The target was the bacterial cytochrome C biogenesis protein CcdA, possibly represented here by a single domain. Its site combined helix surfaces, strands bearing aromatic and acidic side chains, and neighbouring loops.

Target sequence: MTEVYQVTITVPDEAAGGVLADELVGKRLAACVQLLGPIRSVYRWEGKIEDNPEWMCIAKTTAGRFPALLEAVRKLHPYRVPEVLAMPASDGNPDYLKWVADCVKEE

Starting nanobody (VHH): QVQLQESGGGLVAAGGSLRLSCAASGNTDIIYIMGWYRQAPGKERELVASILGGGVADYADSVKGRFTISRDNAKNTVYLAMASLKPEDTAVYYCAAKLFAEKPGTRVDRTDFDYWGQGTQVTVSS

Predicted complex (target, then binder):
Amino acid sequence: MTEVYQVTITVPDEAAGGVLADELVGKRLAACVQLLGPIRSVYRWEGKIEDNPEWMCIAKTTAGRFPALLEAVRKLHPYRVPEVLAMPASDGNPDYLKWVADCVKEE
Amino acid sequence: QVQLQESGGGLVAAGGSLRLSCAASGNTDIIYIMGWYRQAPGKERELVASILGGGVADYADSVKGRFTISRDNAKNTVYLAMASLKPEDTAVYYCAAKLFAEKPGTRVDRTDFDYWGQGTQVTVSS
């Protein structure tokens, strides 16, 4: 296991994703944020099956920075209960892993 | 339910400054955006400034560089610092709050607010 986390964050539109990308990278909470979409989201909500377009942010950060990333997302995200899921990278290109860690260092 | 109470309005000479405050009470944890609107006599209500919990602010072009919005999340209060005031800034200023979307997949119009204060009068004399 590396210290690098890949974090998925689902947003309602591209503009919301852009706000997250700018803020997370600008505050050194993520090394980068990739924005993909539109995606088709199918889910159960209050007994009904919903089917809506959404967009997905994929952020690279570290285990140490993830709590701060999560707190920032909760304040910036338009959903009260947003998807923010961290998946530890089991292995990777050592130079890339180091680059991610360097990008999210405070100071 | 969210309640909003404005304060800080009044009469000020052109070129002067005022600071408006808006205190939110009730279910304040569900507030996504706080903002200020204004309405001059005979005109439609217009967005002046808005701010997210993370501090990201947006301004109407007519007030950029003169007004500053800020938010104290611990006090559930939003502020509008108004400088270099002009007679055309004369209006009733309304605090507004927009809630987080409960249902995932809901599009959020950042200009469509859910709760409103009663307003505070700002009058700028020439």

Numbering runs sequentially along each chain, without an antibody scheme. Each variant was built on and compared with the parent, the best design up to that point. Structures and the direction of every binding change were computed, and none was checked experimentally.

## Pro104 to Val

In the binder's CDR3, Pro104 lay against target Tyr43, Trp45 and Tyr79, its backbone hydrogen-bonded to Tyr43. Substituting Val gave a poorer predicted binder. The hydrogen bond and tyrosine contacts survived, but the Trp45 contact did not, suggesting that proline's ring fitted this aromatic cluster better.

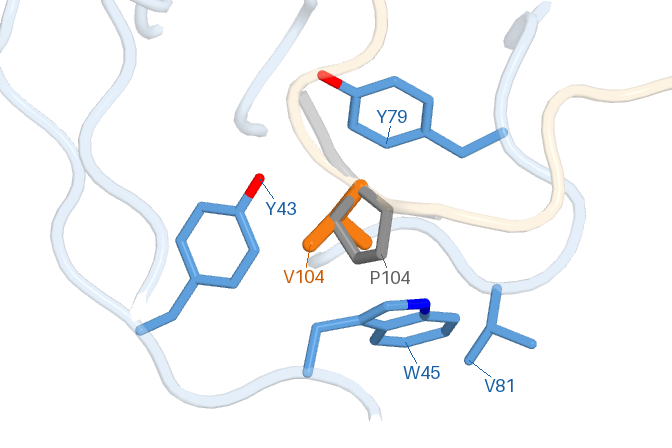
Binder Pro104 (gray) to Val (orange), with target Tyr43, Trp45 and Tyr79 in blue. These views use one predicted model apiece and draw its polar contacts as dashes; the discussion ignores those that don't recur across predictions.

## Pro104 to Ala

The same proline, among the target's aromatic rings, was changed to Ala. Predicted affinity decreased. Ala also missed target Trp45, so valine's branching alone was unlikely to explain the previous result.

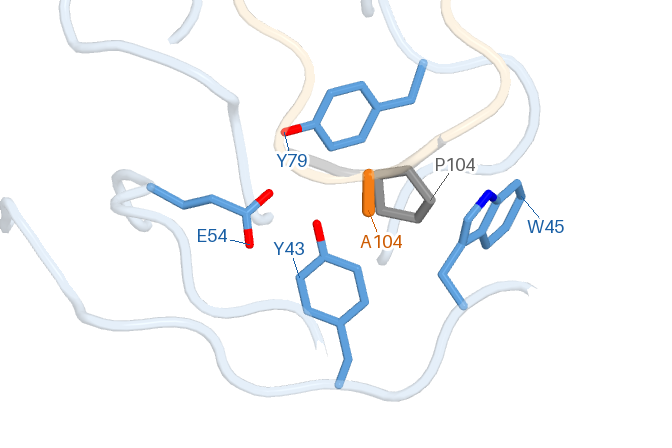
Binder Pro104 to Ala, with target Tyr43, Trp45 and Tyr79.

## Arg107 to Lys

CDR3 Arg107, which grazed target Asp13, became Lys. Predicted affinity was essentially unchanged, and Arg stayed. Lys made no lasting contact, so the original one probably contributed little.

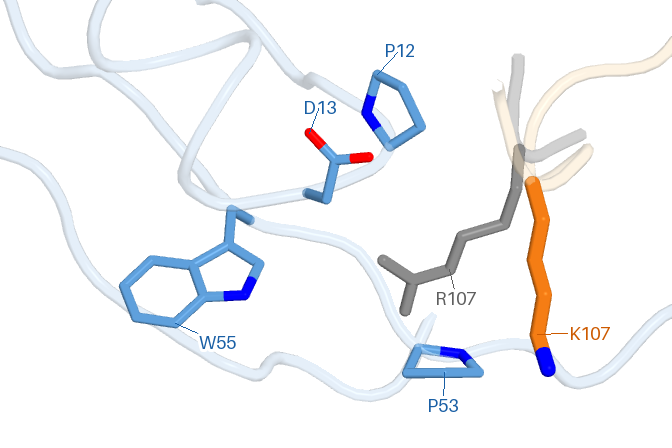
Binder Arg107 to Lys, with target Pro12 and Asp13.

## Leu52 to Val

CDR2 Leu52, resting on target Leu76, was shortened to Val. The variant was a comparable predicted binder and was not adopted. Val only brushed target Lys75 and Leu76, but that apparently sufficed.

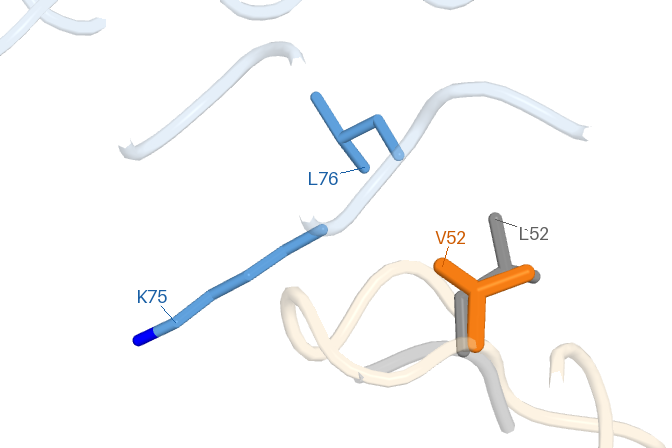
Binder Leu52 to Val, with target Lys75 and Leu76.

## Ile30 to Arg

CDR1 Ile30, in marginal contact with target Arg80, was replaced by Arg. Predicted binding held level, and Ile remained. The new side chain lay against Arg80, where repulsion between like charges may have cancelled the added packing.

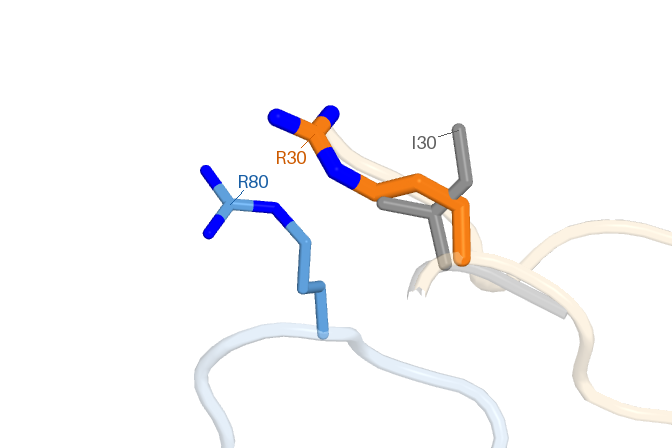
Binder Ile30 to Arg, with target Arg80.

## Pro104 to Met

Flexible Met replaced Pro104 beside target Tyr43, Trp45 and Tyr79. This was predicted to diminish binding. Despite its length, Met lost the Trp45 contact as Val and Ala had. Proline's shape or backbone restraint therefore seemed more important than hydrophobicity.

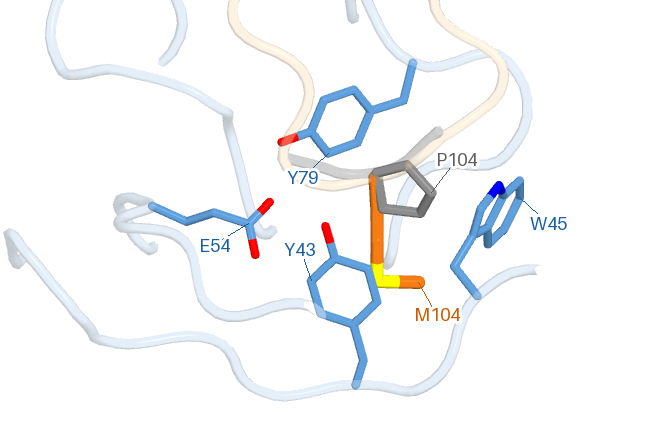
Binder Pro104 to Met, with target Tyr43, Trp45 and Tyr79.

## Phe100 to Lys

CDR3 Phe100, which lay along the target loop of Pro78, Tyr79 and Arg80, became Lys. Predicted affinity increased, and this variant became the parent.

Lys kept those contacts and hydrogen-bonded to the backbone of target Arg74, while its own backbone bonded to Arg80. Its aliphatic stem probably stood in for the ring while its amine added a polar anchor. Elsewhere, binder Val108 met target Pro12, and binder Glu102 neared the like-charged target Glu46. Binder Tyr32 lost its hydrogen bond to the target Leu76 backbone, and binder Pro104 its packing against target Tyr43.

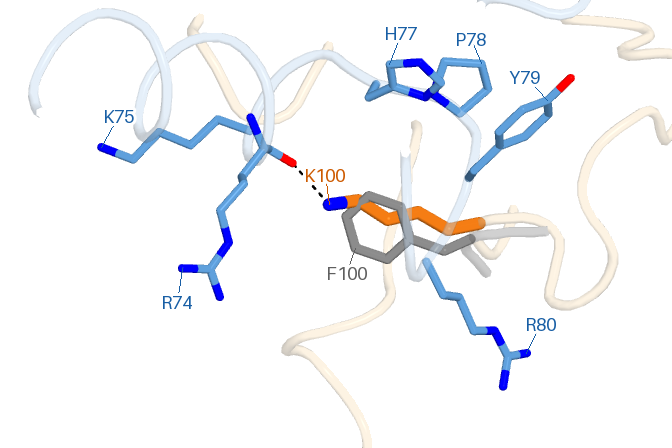
Binder Phe100 to Lys, with target Arg74, Pro78, Tyr79 and Arg80.

## Glu102 to Tyr

CDR3 Glu102 touched target Trp45 and Arg80 and sat near Glu46. With Tyr there, the variant was a poorer predicted binder. Tyr retained the packing and hydrogen-bonded to Glu46, so the contacts did not explain the decline. Losing a negative charge near Arg80 may have mattered.

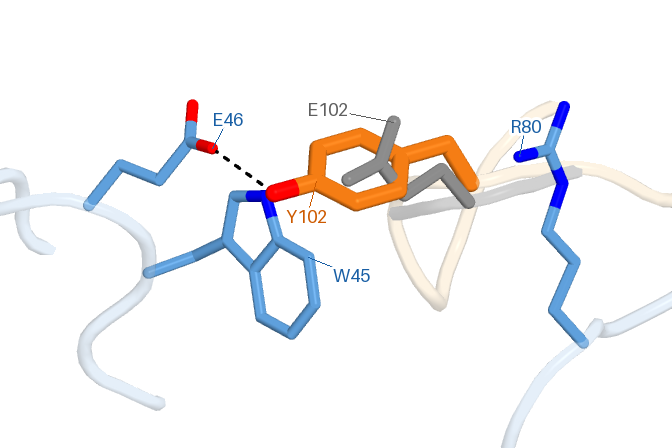
Binder Glu102 to Tyr, with target Trp45, Glu46 and Arg80.

## Arg110 to Leu

CDR3 Arg110, without a persistent target contact in this parent, was changed to Leu. Predicted affinity stayed about the same, and Arg was retained. Leu found no partner either, and binder Val108 lost contact with target Pro12 at no evident cost.

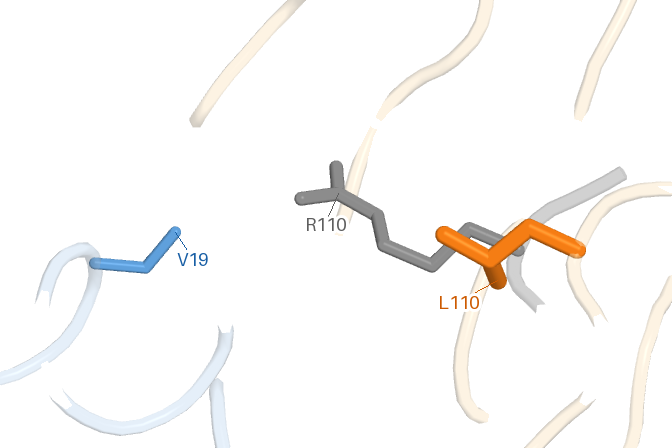
Binder Arg110 to Leu, with target Val19.

## Lys103 to Pro

CDR3 Lys103 leaned on target Trp45 and formed a salt bridge with target Glu50. Substituting Pro was predicted to diminish binding. Pro touched target Tyr43 and Trp45 but gave up Glu50, and binder Pro104 lost its Trp45 contact. These losses apparently outweighed a salt bridge gained between binder Glu102 and target Arg80.

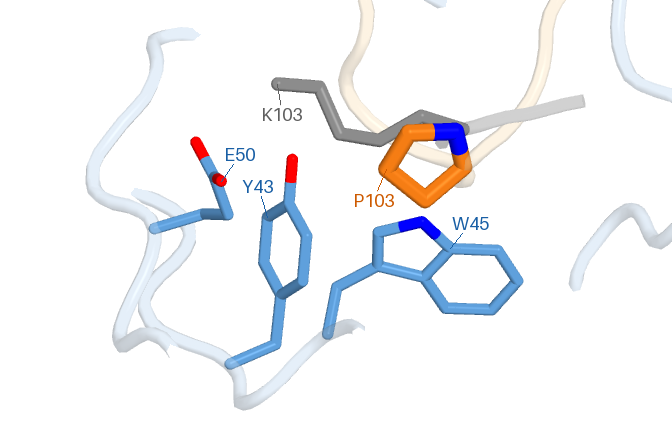
Binder Lys103 to Pro, with target Tyr43, Trp45 and Glu50.

## Gly105 to Val

CDR3 Gly105, whose backbone hydrogen-bonded to target Glu54 and Tyr79, became Val. Predicted affinity decreased sharply. Those bonds disappeared as Val settled against target Tyr43 and Glu54. Its backbone bonded to Tyr43, while that of binder Pro104 no longer did. A branched side chain probably forced a closely fitted turn to rearrange.

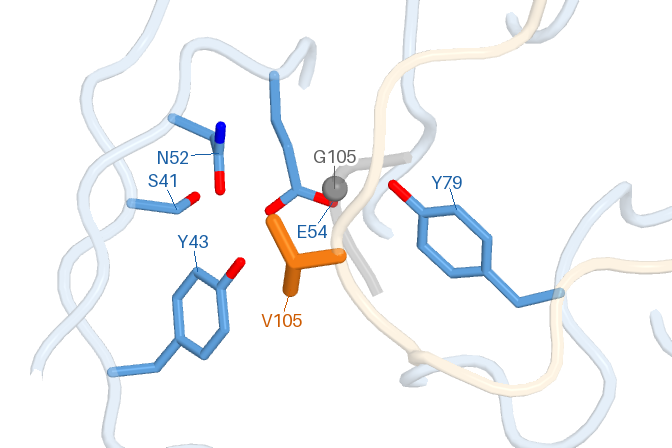
Binder Gly105 to Val, with target Tyr43, Glu54 and Tyr79.

## Met34 to Val

CDR1 Met34, which had no stable contact with the target, was replaced by Val. The variant was a better predicted binder and became the parent, carrying Lys100 with it. Val also stayed off the target, leaving the gain unexplained by direct contacts. An indirect effect on loop positioning was possible.

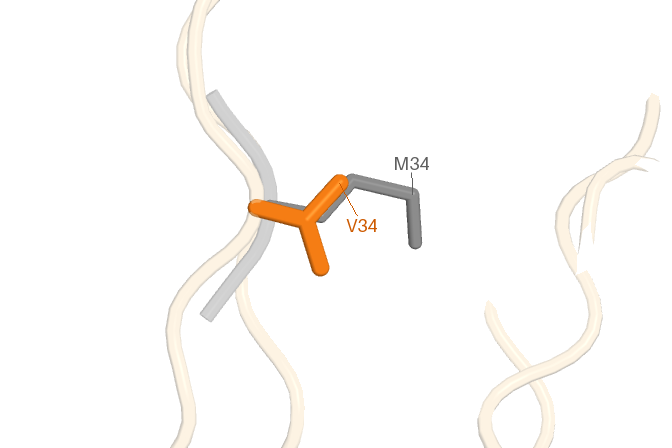
Binder Met34 to Val, with no target residue near enough to draw.

## Glu102 to Ser

Binder Glu102, now resting only against target Arg80, was shortened to Ser. Predicted affinity decreased. Ser still touched Arg80, so contact alone offered no explanation. Since large and small neutral replacements had both fallen short, negative charge seemed the likely advantage of Glu.

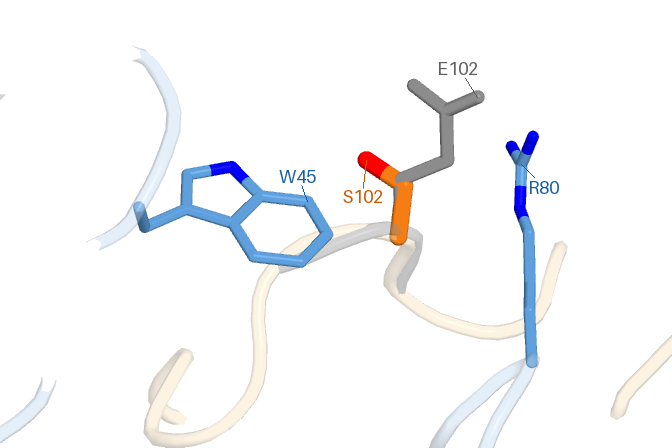
Binder Glu102 to Ser, with target Trp45 and Arg80.

## Gly54 to Asp

CDR2 Gly54, which skimmed target Lys27, Lys75 and Leu76, became Asp. Predicted binding was little changed, and Gly stayed. Asp formed a salt bridge with Lys75, whose benefit may have been offset by the cost of stripping water from the charges.

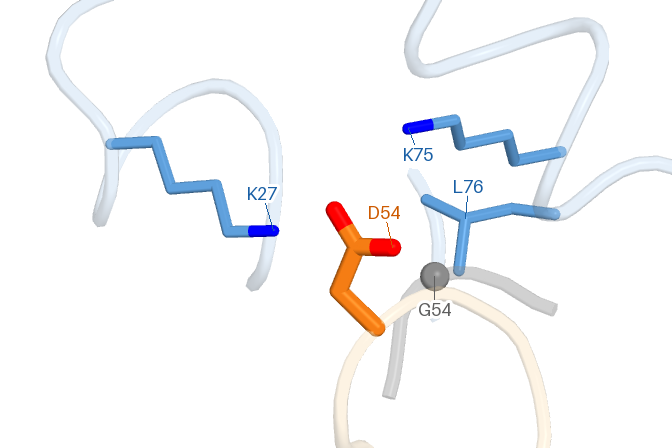
Binder Gly54 to Asp, with target Lys27, Lys75 and Leu76.

## Leu52 to Ala

Binder Leu52, still against target Leu76, was trimmed to Ala. This gave a poorer predicted binder. Ala no longer reached the target. Although binder Lys100 gained a hydrogen bond to the target Lys75 backbone, binder Val56 left target Glu23, and binder Arg110 lost the salt bridge to target Asp13 that it made in this parent. Given the earlier tolerance of Val, the position seemed to need some minimum of hydrophobic bulk.

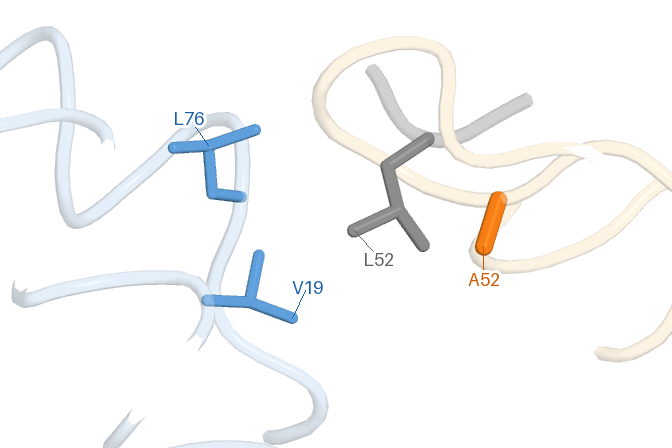
Binder Leu52 to Ala, with target Val19 and Leu76.

## Thr106 to His

CDR3 Thr106 made only glancing contact with target Pro12 and Tyr79. Substituting His was predicted to diminish binding greatly. His made the same faint contacts, but binder Val108 parted from target Pro12, and binder Arg110 from target Asp13. Thr may have supported a loop shape that the larger ring disturbed.

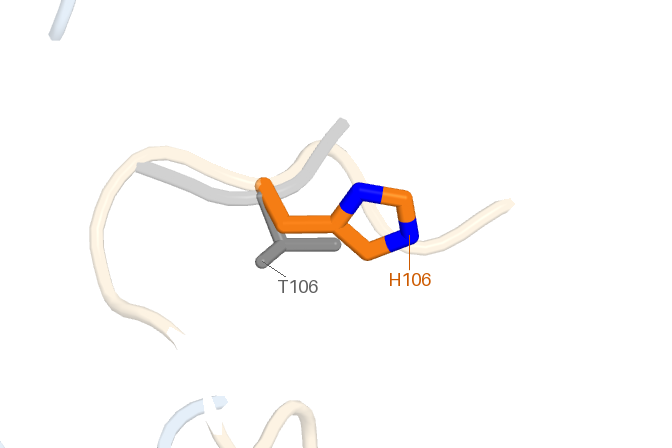
Binder Thr106 to His, with no target residue near enough to draw.

## Tyr32 to Val

CDR1 Tyr32, which covered target His77 and Pro78, was changed to Val. The variant was a far poorer predicted binder. Val merely grazed the target from Lys75 to Pro78, and binder Val56 lost contact with target Glu23. The short side chain probably could not replace the ring's broad surface.

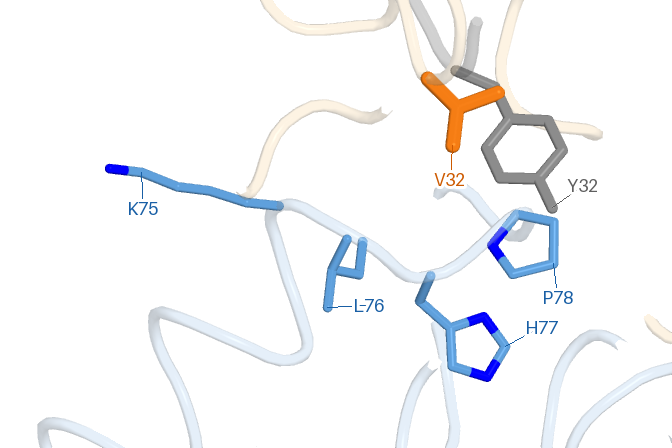
Binder Tyr32 to Val, with target Lys75, Leu76, His77 and Pro78.

## Tyr32 to Arg

The same tyrosine over target His77 and Pro78 was replaced by Arg. Predicted affinity decreased steeply. The complex could not be modelled reliably, so no new contacts could be assigned. Together with the Val result, this suggested a need for the aromatic ring.

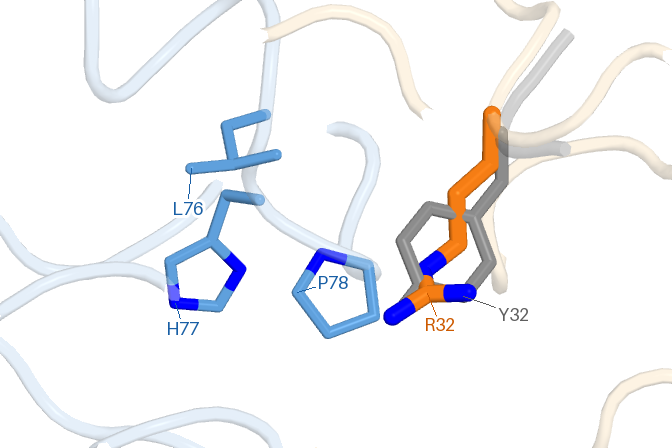
Binder Tyr32 to Arg, with target Leu76, His77 and Pro78.

## Final design

The best design carried Phe100 to Lys and Met34 to Val. It was a far better predicted binder than the starting nanobody, with a confidently modelled interface.

Final sequence: QVQLQESGGGLVAAGGSLRLSCAASGNTDIIYIVGWYRQAPGKERELVASILGGGVADYADSVKGRFTISRDNAKNTVYLAMASLKPEDTAVYYCAAKLKAEKPGTRVDRTDFDYWGQGTQVTVSS

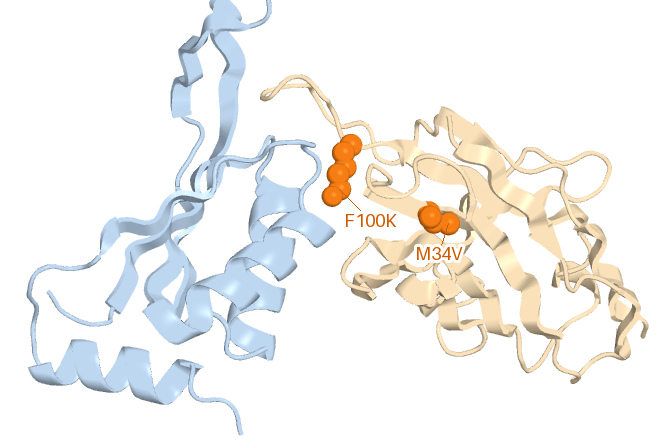
The final complex, with the target pale blue, the binder pale orange and the substituted side chains as orange spheres.

## What the predictions favored

The predictions favored a binder that gripped the target from Leu76 to Arg80 and reached across to Tyr43, Trp45 and Glu50. On the binder, that meant aromatic Tyr32 over target His77 and Pro78, and a hydrophobic side chain such as Leu or Val at 52 beside target Leu76. Lys100 combined packing with a hydrogen bond to the target backbone, next to the backbone bonds from binder Ala101 to target Pro78 and Arg80.

Further along CDR3, the models preferred acidic Glu102 near target Arg80, basic Lys103 facing target Glu50, and a compact run of Pro104, Gly105 and Thr106. Away from direct contact, Val was preferred to Met at binder position 34.

The binder changes to avoid, by these predictions, were above all removing the ring at 32 and adding bulk at 105 or 106. Replacing Glu102, Lys103 or Pro104, or shrinking Leu52 to Ala, was also unfavorable, while new charged contacts at 30 and 54 brought no clear predicted gain.